The binder is a nanobody, and its target is the glycerophosphodiester phosphodiesterase from a Chloroflexota bacterium, possibly one domain of it. The site poses a mixed chemical problem. Two tryptophans and a tyrosine offer broad nonpolar surface, while nearby aspartates, a histidine and exposed backbone ask for polar partners. A good binder has to cover the rings without leaving the polar groups unanswered. Structures and outcomes alike are computed, not measured: each verdict on binding reflects how a structure prediction model judges the interface.

Target sequence: MVSFYHPAIRKLREMEPRLQLGILEGARPLDPARMLREAGADVFSPHWGAMDRALVELVHSAGGAVGTWTVDDDTAVAWCKYCKPDSVFTNRPVEVGQALRS
Starting binder sequence: EVQLQASGGGLVQAGGSLRLSCAASRSISDFYVGGWYRQAPGKQRELVASIKIGGDSPYPDSVKGRFAISRDNAENTVYLQMNSLKPEDTAVYYCNTHDYGNRQFWGQGTQVTVSS

Numbering runs sequentially along each chain. In the starting binder, V33 and K52 lie against the target's W48, and K52 also reaches W79 and hydrogen-bonds to the backbone of W48, G49 and M51. S50 bonds to W79, P58 covers W79 and Y82, and Y37, H98, N102 and Q104 supply further polar contacts. This design is the first parent.

The first step combines F31R in CDR1, D56K in CDR2 and N102Y in CDR3. With these substitutions, the binder is predicted to bind the target far less avidly, so the parent stays. F31 has no steady target contact, D56 sits against the target's Y82, and N102 hydrogen-bonds to H47 and W48. The variant's pose is too uncertain to read new contacts from. Tyrosine's bulk may not fit where the small N102 sits, but the three changes can't be separated.

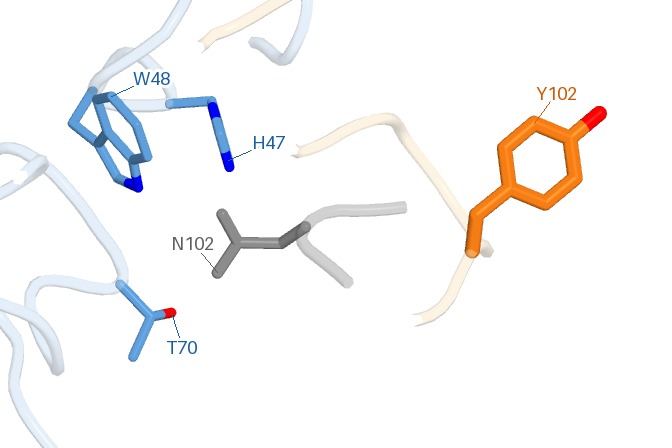
Close-up of N102Y laid onto the parent's pose, with the old side chain gray, the new one orange and the target's H47, W48 and T70 blue. Throughout, dashed lines are the polar contacts of just the one model drawn; the discussion ignores those that don't recur across predictions.

The next step stays in CDR3 with N96Q, H98A and Q104R. The variant is annotated as strongly affinity-lowering, a prediction that leaves the parent in place. H98 packs on the target's W48, D73 and T75 and hydrogen-bonds to D73; Q104 also bonds to D73, and N96 only grazes T75. No new contacts can be trusted. Alanine has neither the ring nor the polar group of H98, which probably hurts, though arginine's charge next to an aspartate looks reasonable on paper.

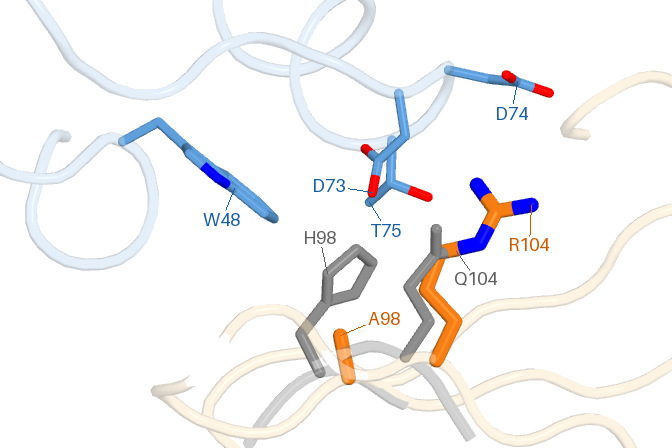
Close-up of H98A and Q104R, with the target's W48, D73, D74 and T75.

Step three pairs F31V in CDR1 with S57N and P58Q in CDR2. Curator note: with these in place, the binder plausibly binds the target much worse, as modelled, and the parent is kept. P58 packs on the target's W79 and Y82, S57 brushes the same two residues, and F31 touches nothing steadily. The model settles on no reliable placement for the variant. Swapping a nonpolar side chain for polar glutamine against two rings is a likely cost, but not an isolated one.

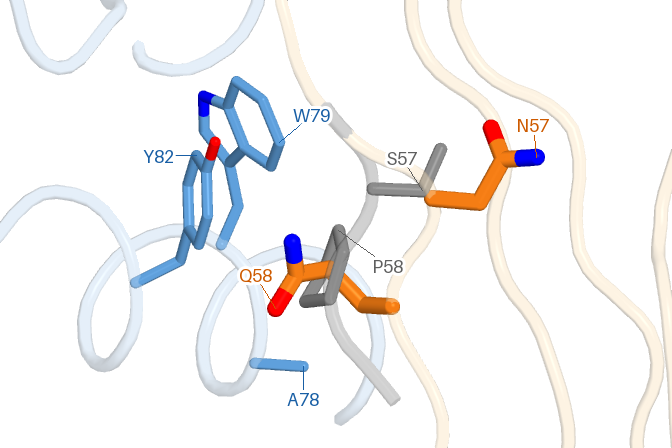
Close-up of P58Q and S57N, with the target's A78, W79 and Y82.

Step four makes K52F and G54N in CDR2 and N102D in CDR3. With them, the binder is predicted to bind the target more avidly, and the variant becomes the parent. K52 gives up its backbone hydrogen bonds, and F52 packs on the target's W48 and W79. N54 lightly touches D52 and W79, where G54 touched nothing steadily. D102 keeps the bond to H47 and packs on it, but loses the one to W48. Elsewhere, Y32 gains W48, L47 gains D74 and D56 gains W79, while S50 loses its bond to W79. An aromatic ring plausibly suits the paired tryptophans better than lysine does, though the credit is shared.

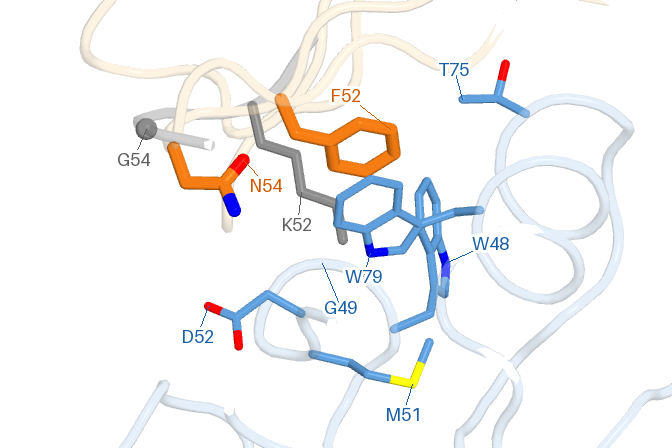
Close-up of K52F and G54N, with the target's W48, G49, M51, D52, T75 and W79.

Step five tries Y32T in CDR1, D56N in CDR2 and N96S in CDR3. The variant is annotated, again by prediction, as strongly affinity-lowering; the parent holds. Y32 packs on the target's H47, W48 and G49. D56 packs on W79 and Y82 and hydrogen-bonds to Y82, while N96 barely meets T75. The replacements yield no dependable contacts. Threonine covers much less surface than tyrosine, one possible reason among three.

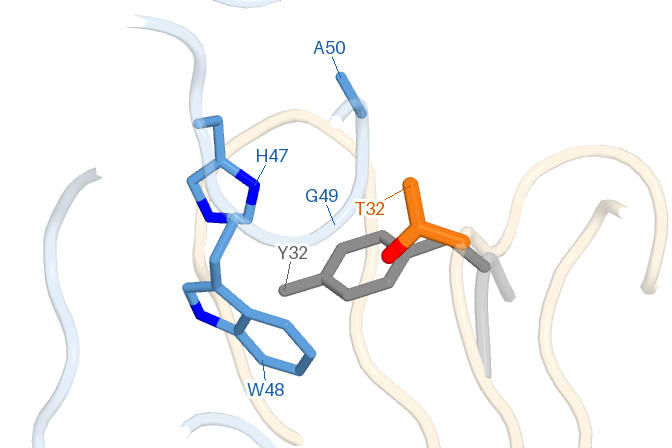
Close-up of Y32T, with the target's H47, W48, G49 and A50.

Step six brings S50A and P58R in CDR2 with Q104R in CDR3. Curator note: with these in place, the binder plausibly binds the target much worse, by computation, and is set aside. S50 now only skims the target's T75, P58 still covers W79 and Y82, and Q104 has slight contact with D73. The variant's interface can't be read with confidence. A long, charged arginine in place of P58 probably sits poorly against the rings.

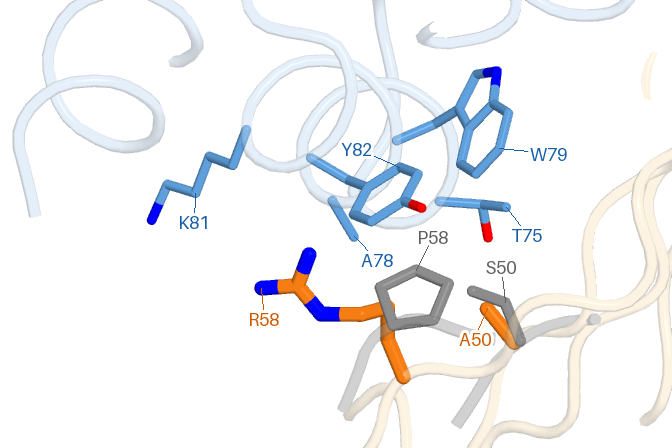
Close-up of P58R and S50A, with the target's T75, A78, W79, K81 and Y82.

Step seven sets S50K and F52L in CDR2 beside D102P in CDR3. With them, the binder is expected to bind the target far less avidly, so the parent is unchanged. F52 packs on the target's W48 and W79, D102 bonds to and packs on H47, and S50 hardly meets T75. Once more the new pose is unreliable. Proline's side chain can't hydrogen-bond to H47 as D102 does, and leucine lacks F52's ring; either loss might contribute.

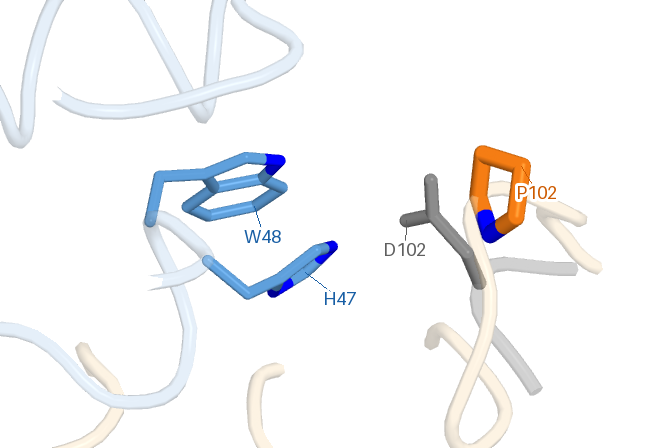
Close-up of D102P laid onto the parent's pose, with the target's H47 and W48.

Step eight changes Y32I and V33S in CDR1 and P58V in CDR2. The variant is annotated as affinity-enhancing, in prediction, and becomes the parent. I32 keeps the target's W48 and G49 but drops H47. S33 retreats to a light touch on T75, where V33 packed on W48 and T75. V58 holds W79 and Y82 and adds A78. Elsewhere F52 gains T75 and H98 gains packing on D73. The wider nonpolar contact of V58 may help, but no single change can claim the result.

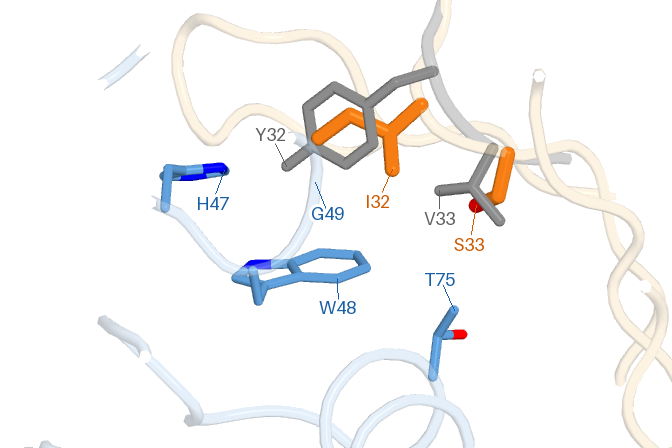
Close-up of Y32I and V33S, with the target's H47, W48, G49 and T75.

Step nine combines S33H in CDR1 with F52G and S57H in CDR2. Curator note: with these in place, the binder plausibly binds the target worse, on the model's reading, and the parent remains. H33 picks up packing on the target's W48, T75 and W79. G52, however, merely grazes W79, where F52 packed on those same three residues; position 57 still only brushes Y82. Glycine has no side chain to cover the tryptophans, and H33 apparently doesn't make up for that.

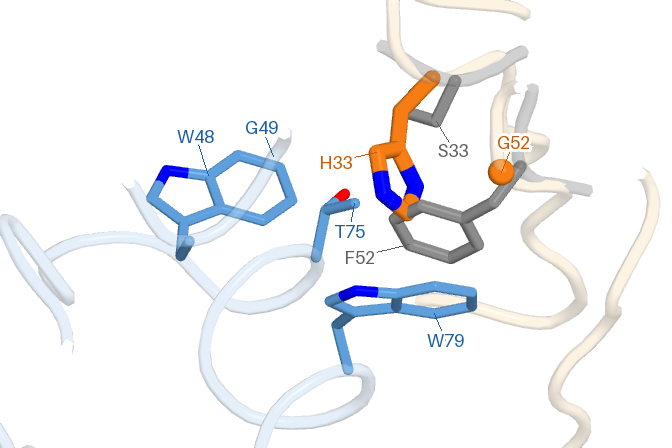
Close-up of S33H and F52G, with the target's W48, G49, T75 and W79.

Step ten stays in CDR2 with S50T, F52W and D56Y. With them, the binder is predicted to bind the target far less avidly; the parent stays. F52 packs on the target's W48, T75 and W79, D56 packs on W79 and Y82 and bonds to Y82, and S50 barely reaches T75. No trustworthy contacts emerge for the new side chains. Three larger residues together may crowd the loop.

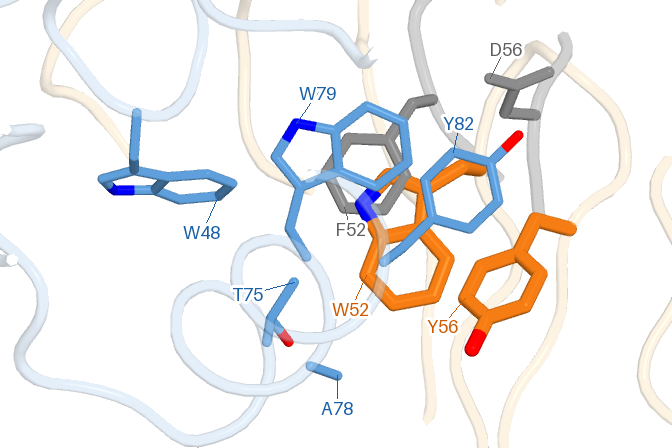
Close-up of F52W and D56Y, with the target's W48, T75, A78, W79 and Y82.

Step eleven makes I32L in CDR1 with D56Y and S57A in CDR2. The variant is annotated as affinity-lowering, a computed call, and isn't carried forward. L32 keeps the target's W48 and G49 and adds W79, but Y56 holds only Y82, without D56's hydrogen bond or its W79 contact. A57 loses its faint touch. S50 and N54 gain hydrogen bonds to T75 and Y82, and F52 gains A78 but loses W48; Y37 loses packing on D74, and V58 loses W79. The losses around the tryptophans plausibly outweigh the gains.

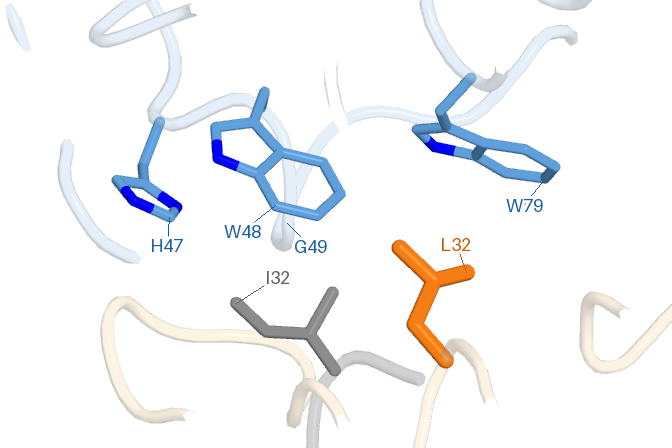
Close-up of I32L, with the target's H47, W48, G49 and W79.

Step twelve joins S33L in CDR1 to Y100S and D102L in CDR3. Curator note: with these in place, the binder plausibly binds the target much worse, as predicted, and the parent holds. Y100 packs on the target's G49, D102 hydrogen-bonds to H47, and S33 just touches T75. The variant has no pose worth interpreting. Leucine can't replace D102's hydrogen bond, and serine is far smaller than tyrosine, so both CDR3 changes are suspects.

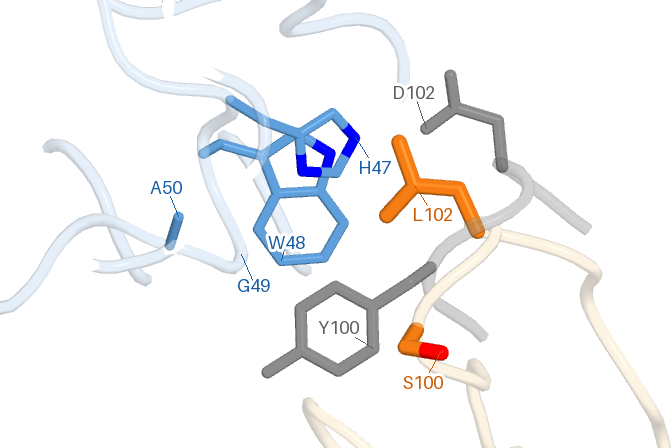
Close-up of D102L and Y100S laid onto the parent's pose, with the target's H47, W48, G49 and A50.

Step thirteen tests I32T in CDR1 with D56L and S57F in CDR2. With them, the binder is expected to bind the target far less avidly, and the parent is retained. T32 keeps the target's G49 but loses W48. L56 still packs on W79 and Y82, without the hydrogen bond to Y82, and F57 finds no steady partner. V58 loses both W79 and Y82, and Y37 loses packing on D74. N54 gains W79, and D102 gains W69 and T70. Threonine's smaller, more polar side chain may suit W48 poorly.

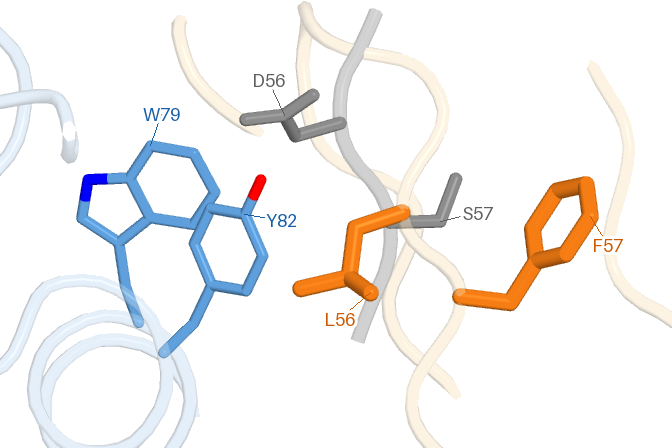
Close-up of D56L and S57F, with the target's W79 and Y82.

Step fourteen sets F52M and D56V in CDR2 beside N96Y in CDR3. The variant is annotated as strongly affinity-lowering, by prediction, so the parent stands. M52 keeps the target's W48 and W79 but loses T75. V56 packs on W79 and Y82 without the bond to Y82. Y96 gains packing and a hydrogen bond to T75, and L47's backbone bonds to D74, yet H98 loses its packing on D73 and T75. Losing both the F52 ring and D56's polar group is a plausible cause, though these contacts don't fully explain so large a drop.

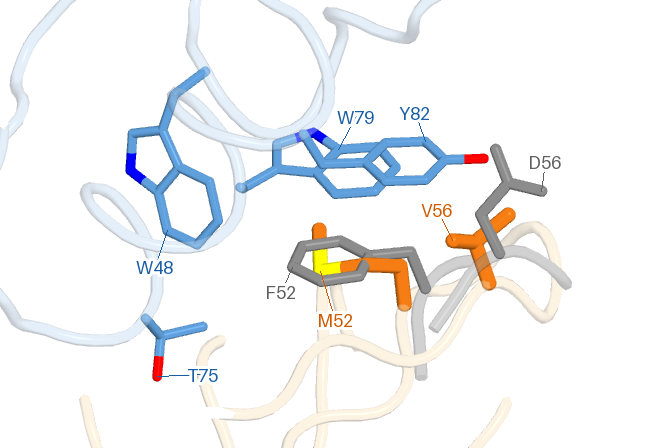
Close-up of F52M and D56V, with the target's W48, T75, W79 and Y82.

Step fifteen combines F52D and D56S in CDR2 with N96Q in CDR3. Curator note: with these in place, the binder plausibly binds the target much worse, in the model's estimate, and the parent is kept. F52's contacts with the target's W48, T75 and W79 and D56's with W79 and Y82 are both at stake; N96 only grazes T75. The prediction gives no firm new arrangement. A charged aspartate is probably a poor stand-in for a ring between tryptophans.

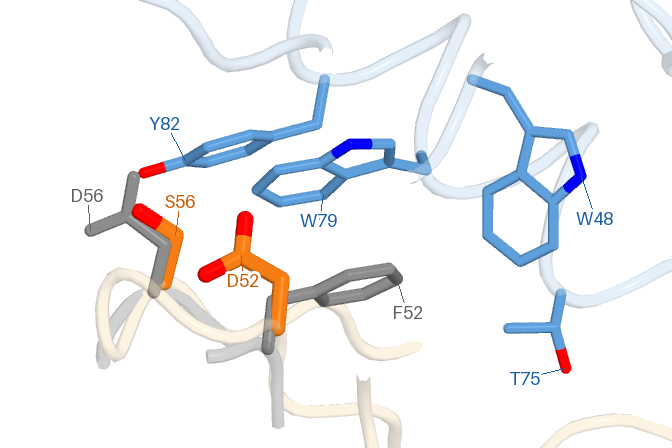
Close-up of F52D and D56S laid onto the parent's pose, with the target's W48, T75, W79 and Y82.

Step sixteen makes S33A in CDR1, F52Y in CDR2 and Y100W in CDR3. With them, the binder is predicted to bind the target more avidly, and the variant becomes the parent. A33 packs on the target's W48, where S33 only touched T75. Y52 keeps W48, T75 and W79 and adds a hydrogen bond to the backbone of T75. W100 keeps G49 and extends to A50, and N54 gains W79. Tyrosine plausibly serves both needs here, a ring for the tryptophans and a hydroxyl for the backbone, but the three changes share the credit.

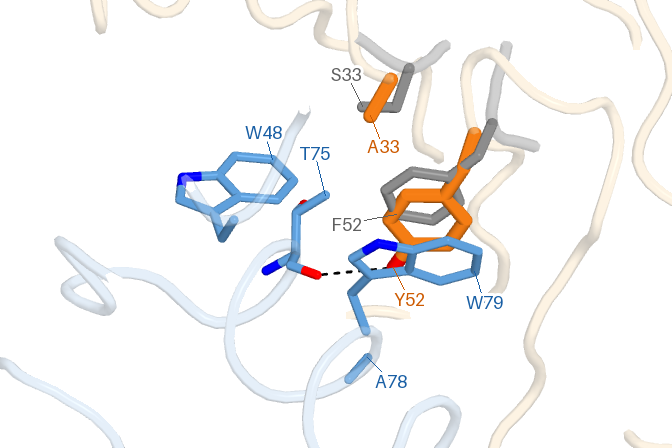
Close-up of F52Y and S33A, with the target's W48, T75, A78 and W79.

This last parent is the best design overall, predicted to bind far better than the starting binder, with a confident modelled interface.

Final binder sequence: EVQLQASGGGLVQAGGSLRLSCAASRSISDFIAGGWYRQAPGKQRELVASIYINGDSVYPDSVKGRFAISRDNAENTVYLQMNSLKPEDTAVYYCNTHDWGDRQFWGQGTQVTVSS

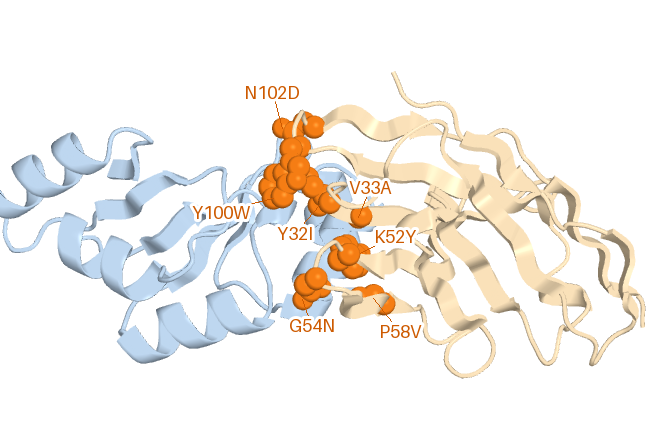
The whole final complex, with the target pale blue, the binder pale orange and the side chains that differ from the start shown as orange spheres.

What this target wants, as far as the predictions go, is nonpolar cover over W48 and W79 with polar contacts around it. Because substitutions always arrive in groups, each lesson is a leaning, not a proof. Binder position 52 is central: the predictions favor phenylalanine or, in the best design, tyrosine, while glycine, leucine, methionine, aspartate and even tryptophan all appear in weaker variants. Position 58 favors a compact nonpolar side chain, valine or proline, over glutamine or arginine. Position 32 favors isoleucine; threonine appears in two large losses and leucine in a milder one. Position 33 seems to want something small, such as alanine, and position 100 an aromatic, with tryptophan in the best design.

The polar contacts deserve equal care. D56 is best kept: every replacement tried there accompanies a loss, including leucine and valine, which preserve the packing but not the hydrogen bond to Y82. Aspartate at 102 keeps a bond to H47, and tyrosine, proline and leucine there all coincide with large losses. H98 and Q104, which answer D73, are also safer left alone; Q104R appears in two failed groups despite its apparently suitable charge. Y37 and L47 contribute from the framework but are never varied. The main things to avoid are stripping the ring from position 52, putting long polar side chains at 58, and giving up the hydrogen bonds at the rim for extra nonpolar bulk.